Client: The target is a DUF2190 family protein from Oscillospiraceae: MAEFVQKGESLNYRNEGSELIRYGEVVVLEERIGVAGIDIPAGSLGTVGVSGVYEMPAETGTAFQMGQTLWWDAENKRLTATKAASGAILAGYAAEAKAAESAAALCKL

The starting antibody Fv is: VH: QVQLQESGAGLVKPSETLSLTCGVAGGSGGRFSLSWIRQPPGKGLEWIGEIMLNGNAFYNPSLKSRVTISVDTSKSQFSLKLSSVTAADTAVYYCARFDMTISSYLGFAYWGQGTLVTVSS VL: DIQMTQSPSILSASVGDRVTITCRASQSIKKKLAWYQQKPGKAPTLVIYDASKLYSGVPSRFSGTESGTEFTLTISSLQPDDFATYYCQQDANFPLTFGQGTKLEIK

The two are predicted to dock like this:
């Protein structure tokens, strides 16, 4: 049995790291990402958006097609079309086409 | 183009409340936070606190009990109140905007011109 | 609180000199450091963000580098317009903090 709690477009998130998370920063949620909706000081509770279309940094040299699955490259802090062999982090999918030379893309979470 | 302008009384008596406003003109798009930063004459810069457009504010712990920062989005205005002032609060007060891009945090790219507030009997 | 320690406090130099200003953080701040220039009677202006990225409109003679918790602002060939006070600032955690400043003055 399941009960409705909320729409789930944002989640509560406690910053258990030692650094401030700025609003708009991509936050890794184990195998997924969220986007900070406010500044979240170290040790503080804040919110992360987990639904919607976000413009994010993206790899260059590769075009994206609308609907293509996108992954988060945590090392380079950008979207990639390439799923890592291990520890892959799902970002979502391309909300529109991205030209290969573009350094940003629209991602639907 | 973003322009910031501080205003308020330049002279405040000890134990009273310092009150300043920061008006924002020009482009208001994008994501940012607004900070108040002060500089005593001939000395360095001290961050007082920040506020986001949704009203969430964070303060320097050294001032937290005396400071309030607020926003009135209908007037494009940000306010600073610092209570129980002493001569140590004499400084130039700046408002400054911390801006974001998709790939970088730009820091304080936009500053007001500053306003001197003197605390004196 | 993260303390930012600048050195030197005062630096005398001539037009054409290469100068460096150092800022050290009391703990890791990764690349979350900015440099500002301030002239007398004026507000600070942004020079470098993310430790090493040049802000729009800033001359290319300015550069920033980092190694661990030590950050350096370099001006490769001083111009008359560069005589000012320089501040570093971290945005790795609240409270945001500035270095105490380095006054760059003409020899």
């Amino acid at each position: 049995m399941a009960e409705f709690v909320q729409k789930g477009e944002s989640l509560n998130y406690r910053n258990e790291g030692s650094e401030l998370i700025r609003y708009g920063e991509v936050v890794v949620l184990e195998e997924r990402i969220g986007v900070a909706g406010i500044d979240i000081p170290a040790g503080s509770l804040g919110t992360v958006g987990v639904s919607g279309v976000y413009e994010m940094p993206a790899e260059t040299g590769t075009a994206f097609q609308m609907g293509q699955t996108l992954w988060w490259d945590a090392e380079n802090k950008r979207l990639t079309a390439t799923k890592a062999a291990s520890g892959a982090i799902l970002a979502g999918y391309a909300a529109e086409a991205k030209a290969a030379e573009s350094a940003a893309a629209l991602c639907k979470l | 183009q973003v322009q910031l302008q501080e205003s308020g009384a330049g002279l405040v008596k000890p134990s009273e409340t310092l009150s300043l406003t920061c008006g924002v003109a020009g482009g208001s798009g994008g994501r940012f936070s607004l900070s108040w930063i002060r500089q005593p004459p001939g000395k360095g810069l001290e961050w007082i606190g920040e506020i986001m457009l949704n009203g969430n504010a964070f303060y320097n712990p050294s001032l937290k009990s005396r400071v309030t920062i607020s926003v009135d989005t209908s007037k494009s205005q940000f306010s600073l109140k610092l209570s129980s002032v002493t001569a140590a609060d004499t400084a130039v007060y700046y408002c400054a905007r911390f801006d974001m891009t998709i790939s970088s945090y730009l820091g304080f790219a936009y500053w007001g011109q500053g306003t001197l507030v003197t605390v004196s009997s | 609180d993260i303390q930012m320690t600048q050195s030197p406090s005062i630096l005398s130099a001539s037009v054409g000199d290469r100068v460096t200003i150092t800022c050290r953080a009391s703990q890791s701040i990764k690349k979350k450091l900015a440099w500002y220039q301030q002239k007398p009677g004026k507000a600070p202006t942004l020079v470098i963000y993310d430790a090493s990225k040049l802000y729009s409109g800033v001359p290319s003679r300015f550069s920033g580098t980092e190694s661990g918790t030590e950050f350096t602002l370099t001006i490769s060939s001083l111009q008359p317009d560069d005589f000012a006070t320089y501040y570093c600032q971290q945005d790795a955690n609240f409270p945001l903090t500035f270095g105490q400043g380095t006054k760059l003055e003409i020899k």

Consultant: All structures here are computed rather than measured, as is every verdict on whether a change strengthens binding, weakens it or leaves it alone.

Client: Numbering sequentially along each chain, what does heavy-chain F32Y do?

Consultant: It is predicted to be harmless, with no real gain. Either residue hydrogen-bonds to target Tyr23 through its own backbone, so the added hydroxyl probably matters little. The starting design remains our reference, the best so far.

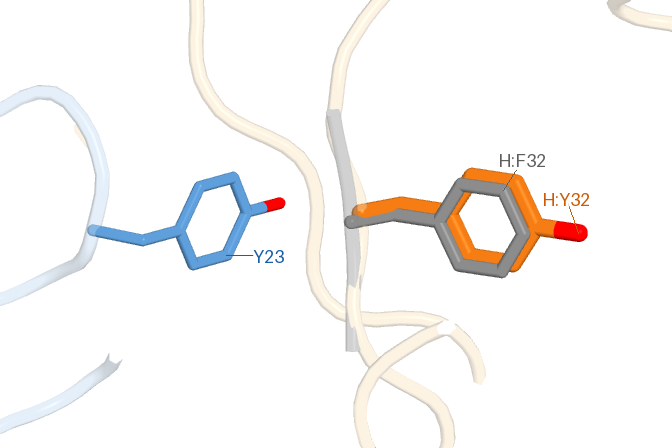
Heavy-chain F32Y is shown beside target Tyr23, with the old side chain gray, the new one orange and the target blue. In every panel, a dashed line is a polar contact in that particular model; the text counts only contacts that most of the models share.

Client: And heavy-chain E50Y?

Consultant: That is a large predicted loss. Heavy-chain Glu50 forms a salt bridge with target Arg22, despite lying near the like-charged target Asp39. The tyrosine variant has no reliable modelled placement, so blaming the missing bridge is an inference.

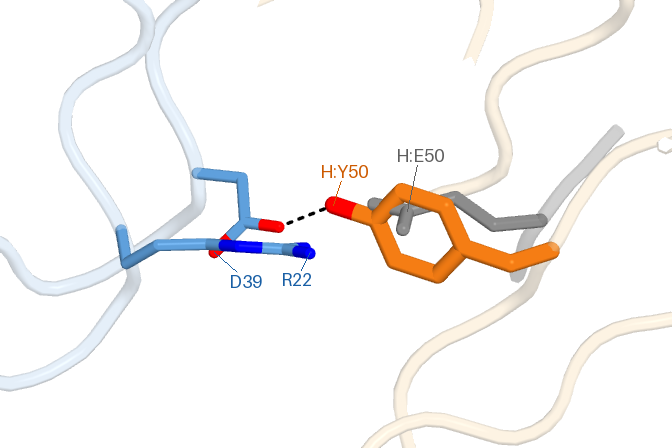
Heavy-chain E50Y appears with target Arg22 and Asp39.

Client: What about light-chain F94I?

Consultant: It is predicted to bind far more weakly. The phenylalanine rests against target Leu20 and Pro41. The variant's position is uncertain, but branched isoleucine may be unable to cover them as a flat ring does.

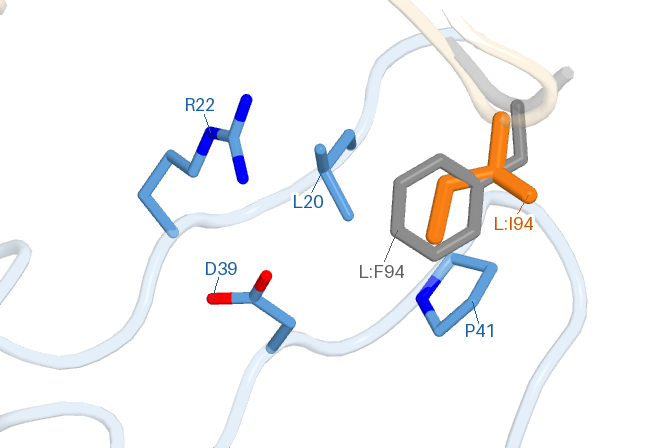
Light-chain F94I appears with target Leu20, Arg22, Asp39 and Pro41.

Client: How does heavy-chain M52E fare?

Consultant: It is predicted to be harmful. Methionine lies against target Tyr23, Ile38 and Asp39. Glutamate yields no dependable complex, plausibly because it brings negative charge beside that aspartate.

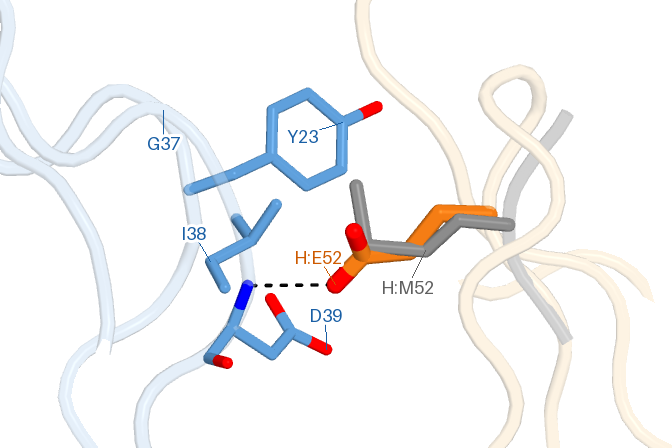
Heavy-chain M52E appears with target Tyr23, Gly37, Ile38 and Asp39.

Client: And light-chain A92F?

Consultant: A predicted gain, making this the new reference. The backbone hydrogen bond with target Leu20 persists, while the ring adds packing against target Ser18 and Glu19. It probably covers surface that alanine cannot reach.

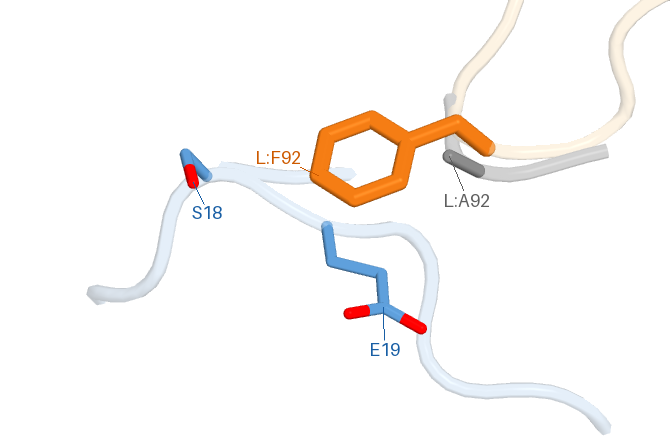
Light-chain A92F appears with target Ser18 and Glu19.

Client: What about heavy-chain N56V and I102L together?

Consultant: The pair is predicted to bind more tightly, and both join the reference. Position 56 grazes target Ile38 before and after, while position 102, in CDR-H3, stays against target Glu55, Met56 and Pro57. These contacts don't explain the gain or say which change supplies it.

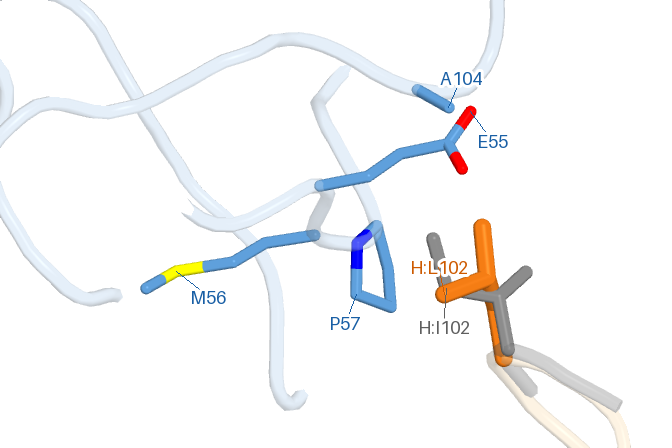
Heavy-chain I102L appears with target Glu55, Met56, Pro57 and Ala104.

Client: The next step combines heavy-chain F58D and M100Y with light-chain F94Q.

Consultant: The predicted loss is large. In the reference, both phenylalanines contact target Asp39 and Pro41, the light-chain one also reaches target Leu20, and the methionine meets target Arg22 and Tyr23. The variant cannot be placed reliably. Trading two rings for polar groups may strip away packing, though the blame cannot be divided.

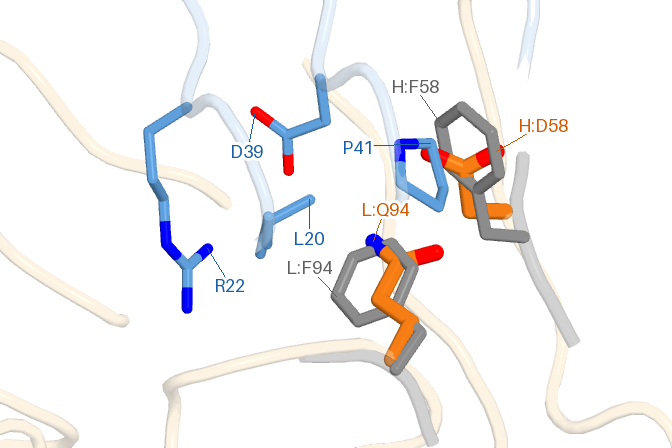
Light-chain F94Q and heavy-chain F58D appear with target Leu20, Arg22, Asp39 and Pro41.

Client: How about heavy-chain F58N and Y105S with light-chain L96F?

Consultant: Binding is predicted to be much weaker. The asparagine hydrogen-bonds to target Asp39 but gives up the ring's packing. The serine loses tyrosine's contact with target Arg22 and hydrogen bond to target Glu25, while light-chain position 96 remains marginal. Heavy-chain Met52 also loses target Ile38 and Asp39, so one new bond seems poor compensation.

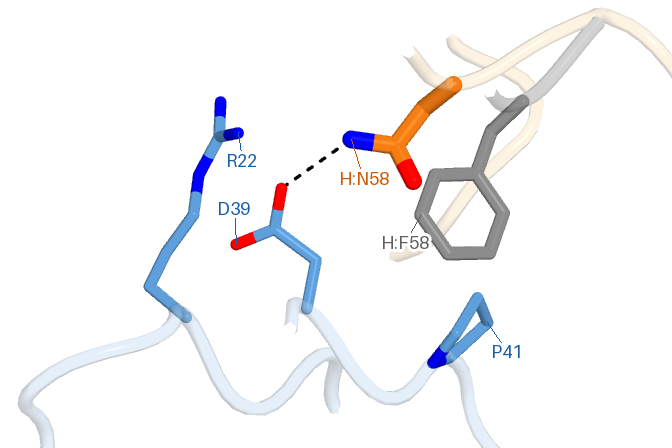
Heavy-chain F58N appears with target Arg22, Asp39 and Pro41.

Client: What does heavy-chain F32Y do in the current reference?

Consultant: Predicted binding is about the same, and the reference stands. Phenylalanine only brushes target Tyr23 here, and tyrosine makes no lasting contact, suggesting a peripheral side chain.

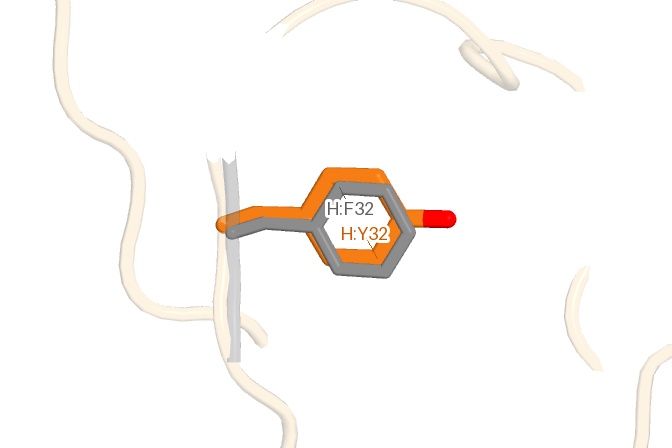
Heavy-chain F32Y appears with no target residue near enough to draw.

Client: And light-chain F92Y with N93Y?

Consultant: Together they are predicted to be very harmful. Light-chain Tyr92 keeps the earlier contacts and adds a hydrogen bond to target Ser18. Light-chain Asn93, however, hydrogen-bonds to the backbone of target Leu20 and Ala42, whereas its replacement merely leans on that alanine. Losing those bonds is the likelier cause.

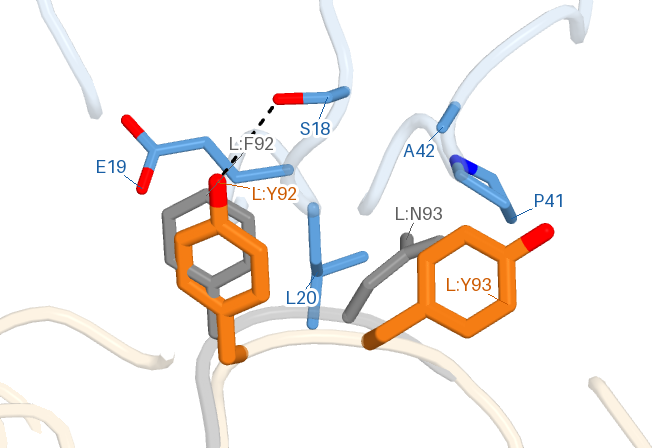
Light-chain F92Y and N93Y appear with target Ser18, Glu19, Leu20, Pro41 and Ala42.

Client: What comes of heavy-chain N54G and L102V with light-chain D91S?

Consultant: A predicted loss. The shorter valine keeps target Pro57 but no longer reaches target Glu55 or Met56. The other two positions shed only faint contacts, and light-chain Lys30 stops packing against target Glu19. Reduced packing may be responsible.

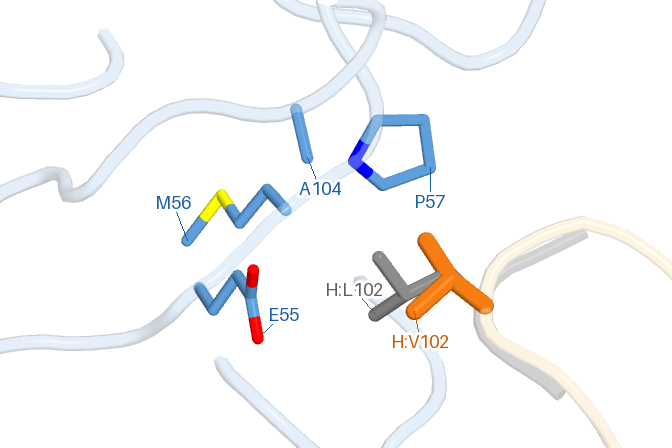
Heavy-chain L102V appears with target Glu55, Met56, Pro57 and Ala104.

Client: And heavy-chain G30L and E50R with light-chain N93D?

Consultant: This variant is predicted to bind far more weakly, with no trustworthy arrangement on the target. The glycine has no steady contact to lose. Presumably arginine turns the attraction to target Arg22 into repulsion, while aspartate lacks asparagine's ability to donate hydrogen bonds to the target backbone.

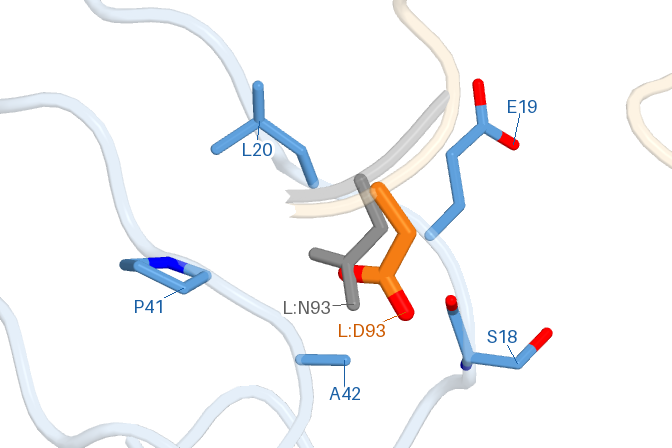
Light-chain N93D, overlaid on the earlier design's pose, appears with target Ser18, Glu19, Leu20, Pro41 and Ala42.

Client: What about heavy-chain M52N, N54M and V56Q, all in CDR-H2?

Consultant: They are predicted to be helpful, and all enter the reference. Heavy-chain Asn52 trades methionine's packing for a hydrogen bond to target Asp39. At two previously marginal positions, heavy-chain Met54 now meets target Tyr23, and heavy-chain Gln56 lies against target Ile38 and Asp39, bonding to the latter's backbone. Heavy-chain Arg31 loses contact with target Gly24. Neutral amides seem to suit this acidic spot, though no change is isolated.

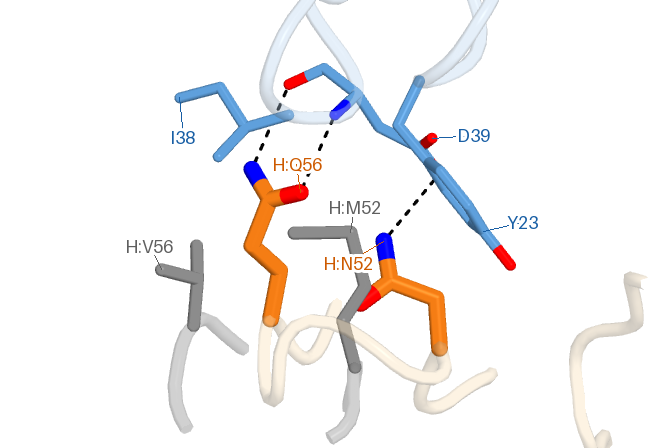
Heavy-chain M52N and V56Q appear with target Tyr23, Ile38 and Asp39.

Client: The next step has heavy-chain M54N and Y105E with light-chain F92N.

Consultant: It is predicted to bind more weakly. Heavy-chain Asn54 exchanges packing against target Tyr23 for a bond to target Gly37's backbone. The glutamate loses tyrosine's contacts and may repel nearby target Glu25. Light-chain Asn92 bonds to target Ser18's backbone instead of packing there, and light-chain Asn93 loses its bond to target Leu20.

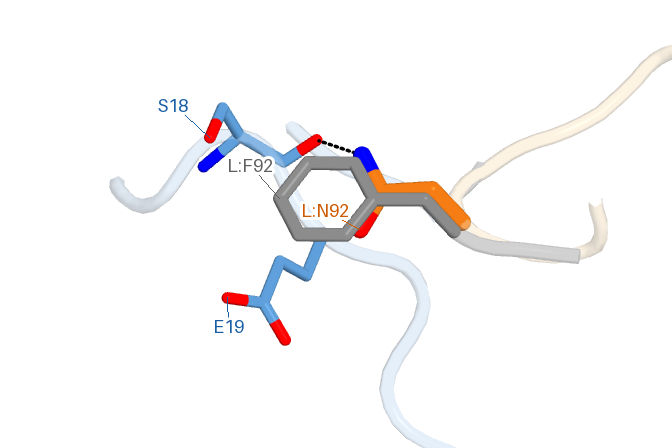
Light-chain F92N appears with target Ser18 and Glu19.

Client: How do heavy-chain S33K, Q56N and F58L fare?

Consultant: They bring a large predicted loss. Where serine skims target Arg22, lysine forms a salt bridge with target Asp39. Yet heavy-chain Glu50 loses its own bridge, heavy-chain Asn52 its hydrogen bond and heavy-chain Met54 its packing. The new asparagine keeps only target Ile38, while leucine retains phenylalanine's partners. The added contacts apparently cannot repay the disrupted network.

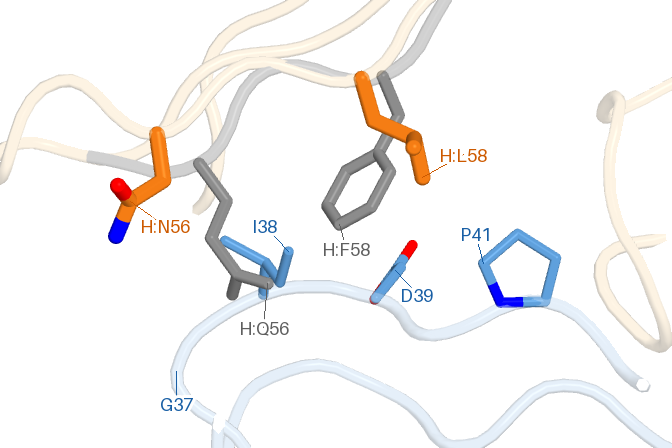
Heavy-chain F58L and Q56N appear with target Gly37, Ile38, Asp39 and Pro41, the old binder overlaid on the new pose.

Client: And heavy-chain N52E and Y105P with light-chain F92N?

Consultant: That combination is predicted to be very harmful. Glutamate bonds to target Asp39's backbone but brings like charges together. Proline loses target Arg22 and Glu25, and the light-chain asparagine loses target Ser18. Heavy-chain Met54 and Gln56 also shed contacts. These costs seem to outweigh gains elsewhere, including a salt bridge from light-chain Asp91 to target Arg22.

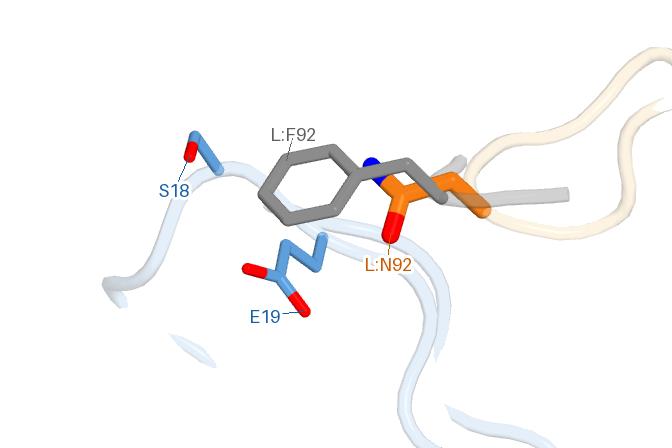
Light-chain F92N is drawn beside target Ser18 and Glu19.

Client: What about heavy-chain N52F and S103T with light-chain F92N?

Consultant: Much weaker binding is predicted. Heavy-chain Phe52 rests against target Tyr23 and Asp39 without the hydrogen bond, and threonine firms up contact with target Pro57. Light-chain Asn92 loses target Ser18, while heavy-chain Met54, Gln56 and Tyr105 each lose packing. The new ring may crowd its neighbours, but the effects cannot be separated.

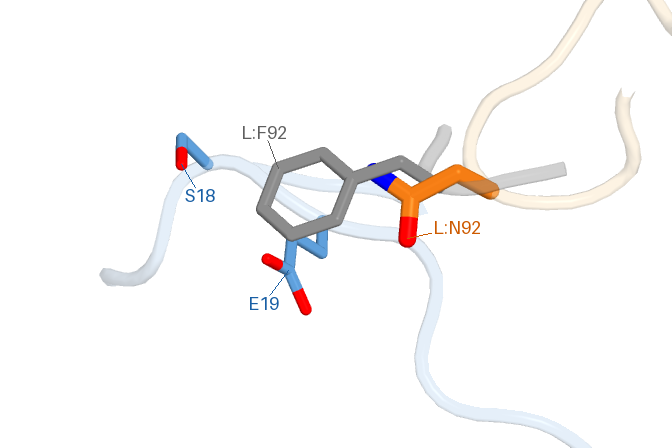
Light-chain F92N is shown with target Ser18 and Glu19.

Client: Which design is best overall?

Consultant: The one carrying light-chain A92F and heavy-chain M52N, N54M, N56Q and I102L. It has a confidently modelled interface and is predicted to bind far more tightly than the start: VH: QVQLQESGAGLVKPSETLSLTCGVAGGSGGRFSLSWIRQPPGKGLEWIGEINLMGQAFYNPSLKSRVTISVDTSKSQFSLKLSSVTAADTAVYYCARFDMTLSSYLGFAYWGQGTLVTVSS VL: DIQMTQSPSILSASVGDRVTITCRASQSIKKKLAWYQQKPGKAPTLVIYDASKLYSGVPSRFSGTESGTEFTLTISSLQPDDFATYYCQQDFNFPLTFGQGTKLEIK

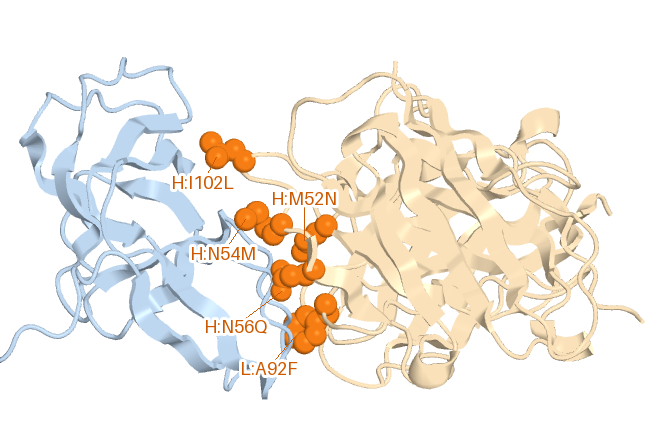
The whole final complex shows the target pale blue and the binder pale orange, with side chains that differ from the start as orange spheres.

Client: What does this target want from a binder?

Consultant: From single changes, the predictions favor glutamate at heavy-chain 50, facing target Arg22, and phenylalanines at light-chain 92 and 94, covering target Ser18 to Leu20 and Pro41.

From combined changes, so less certainly, they favor neutral hydrogen-bonding amides at heavy-chain 52 and 56 near target Asp39, and at light-chain 93 against the target backbone. They also favor substantial packing side chains: heavy-chain Met54 on target Tyr23, heavy-chain Phe58 on target Asp39 and Pro41, heavy-chain Leu102 across target Glu55 to Pro57, and heavy-chain Tyr105 on target Arg22 and Glu25. Light-chain Lys30 and Lys32 pair with target Glu19, although no step tests them.

They disfavor new acids beside target Asp39 or Glu25, positive charge facing target Arg22, shrinking the interface's aromatic side chains, and adding a polar bond at the expense of an existing network.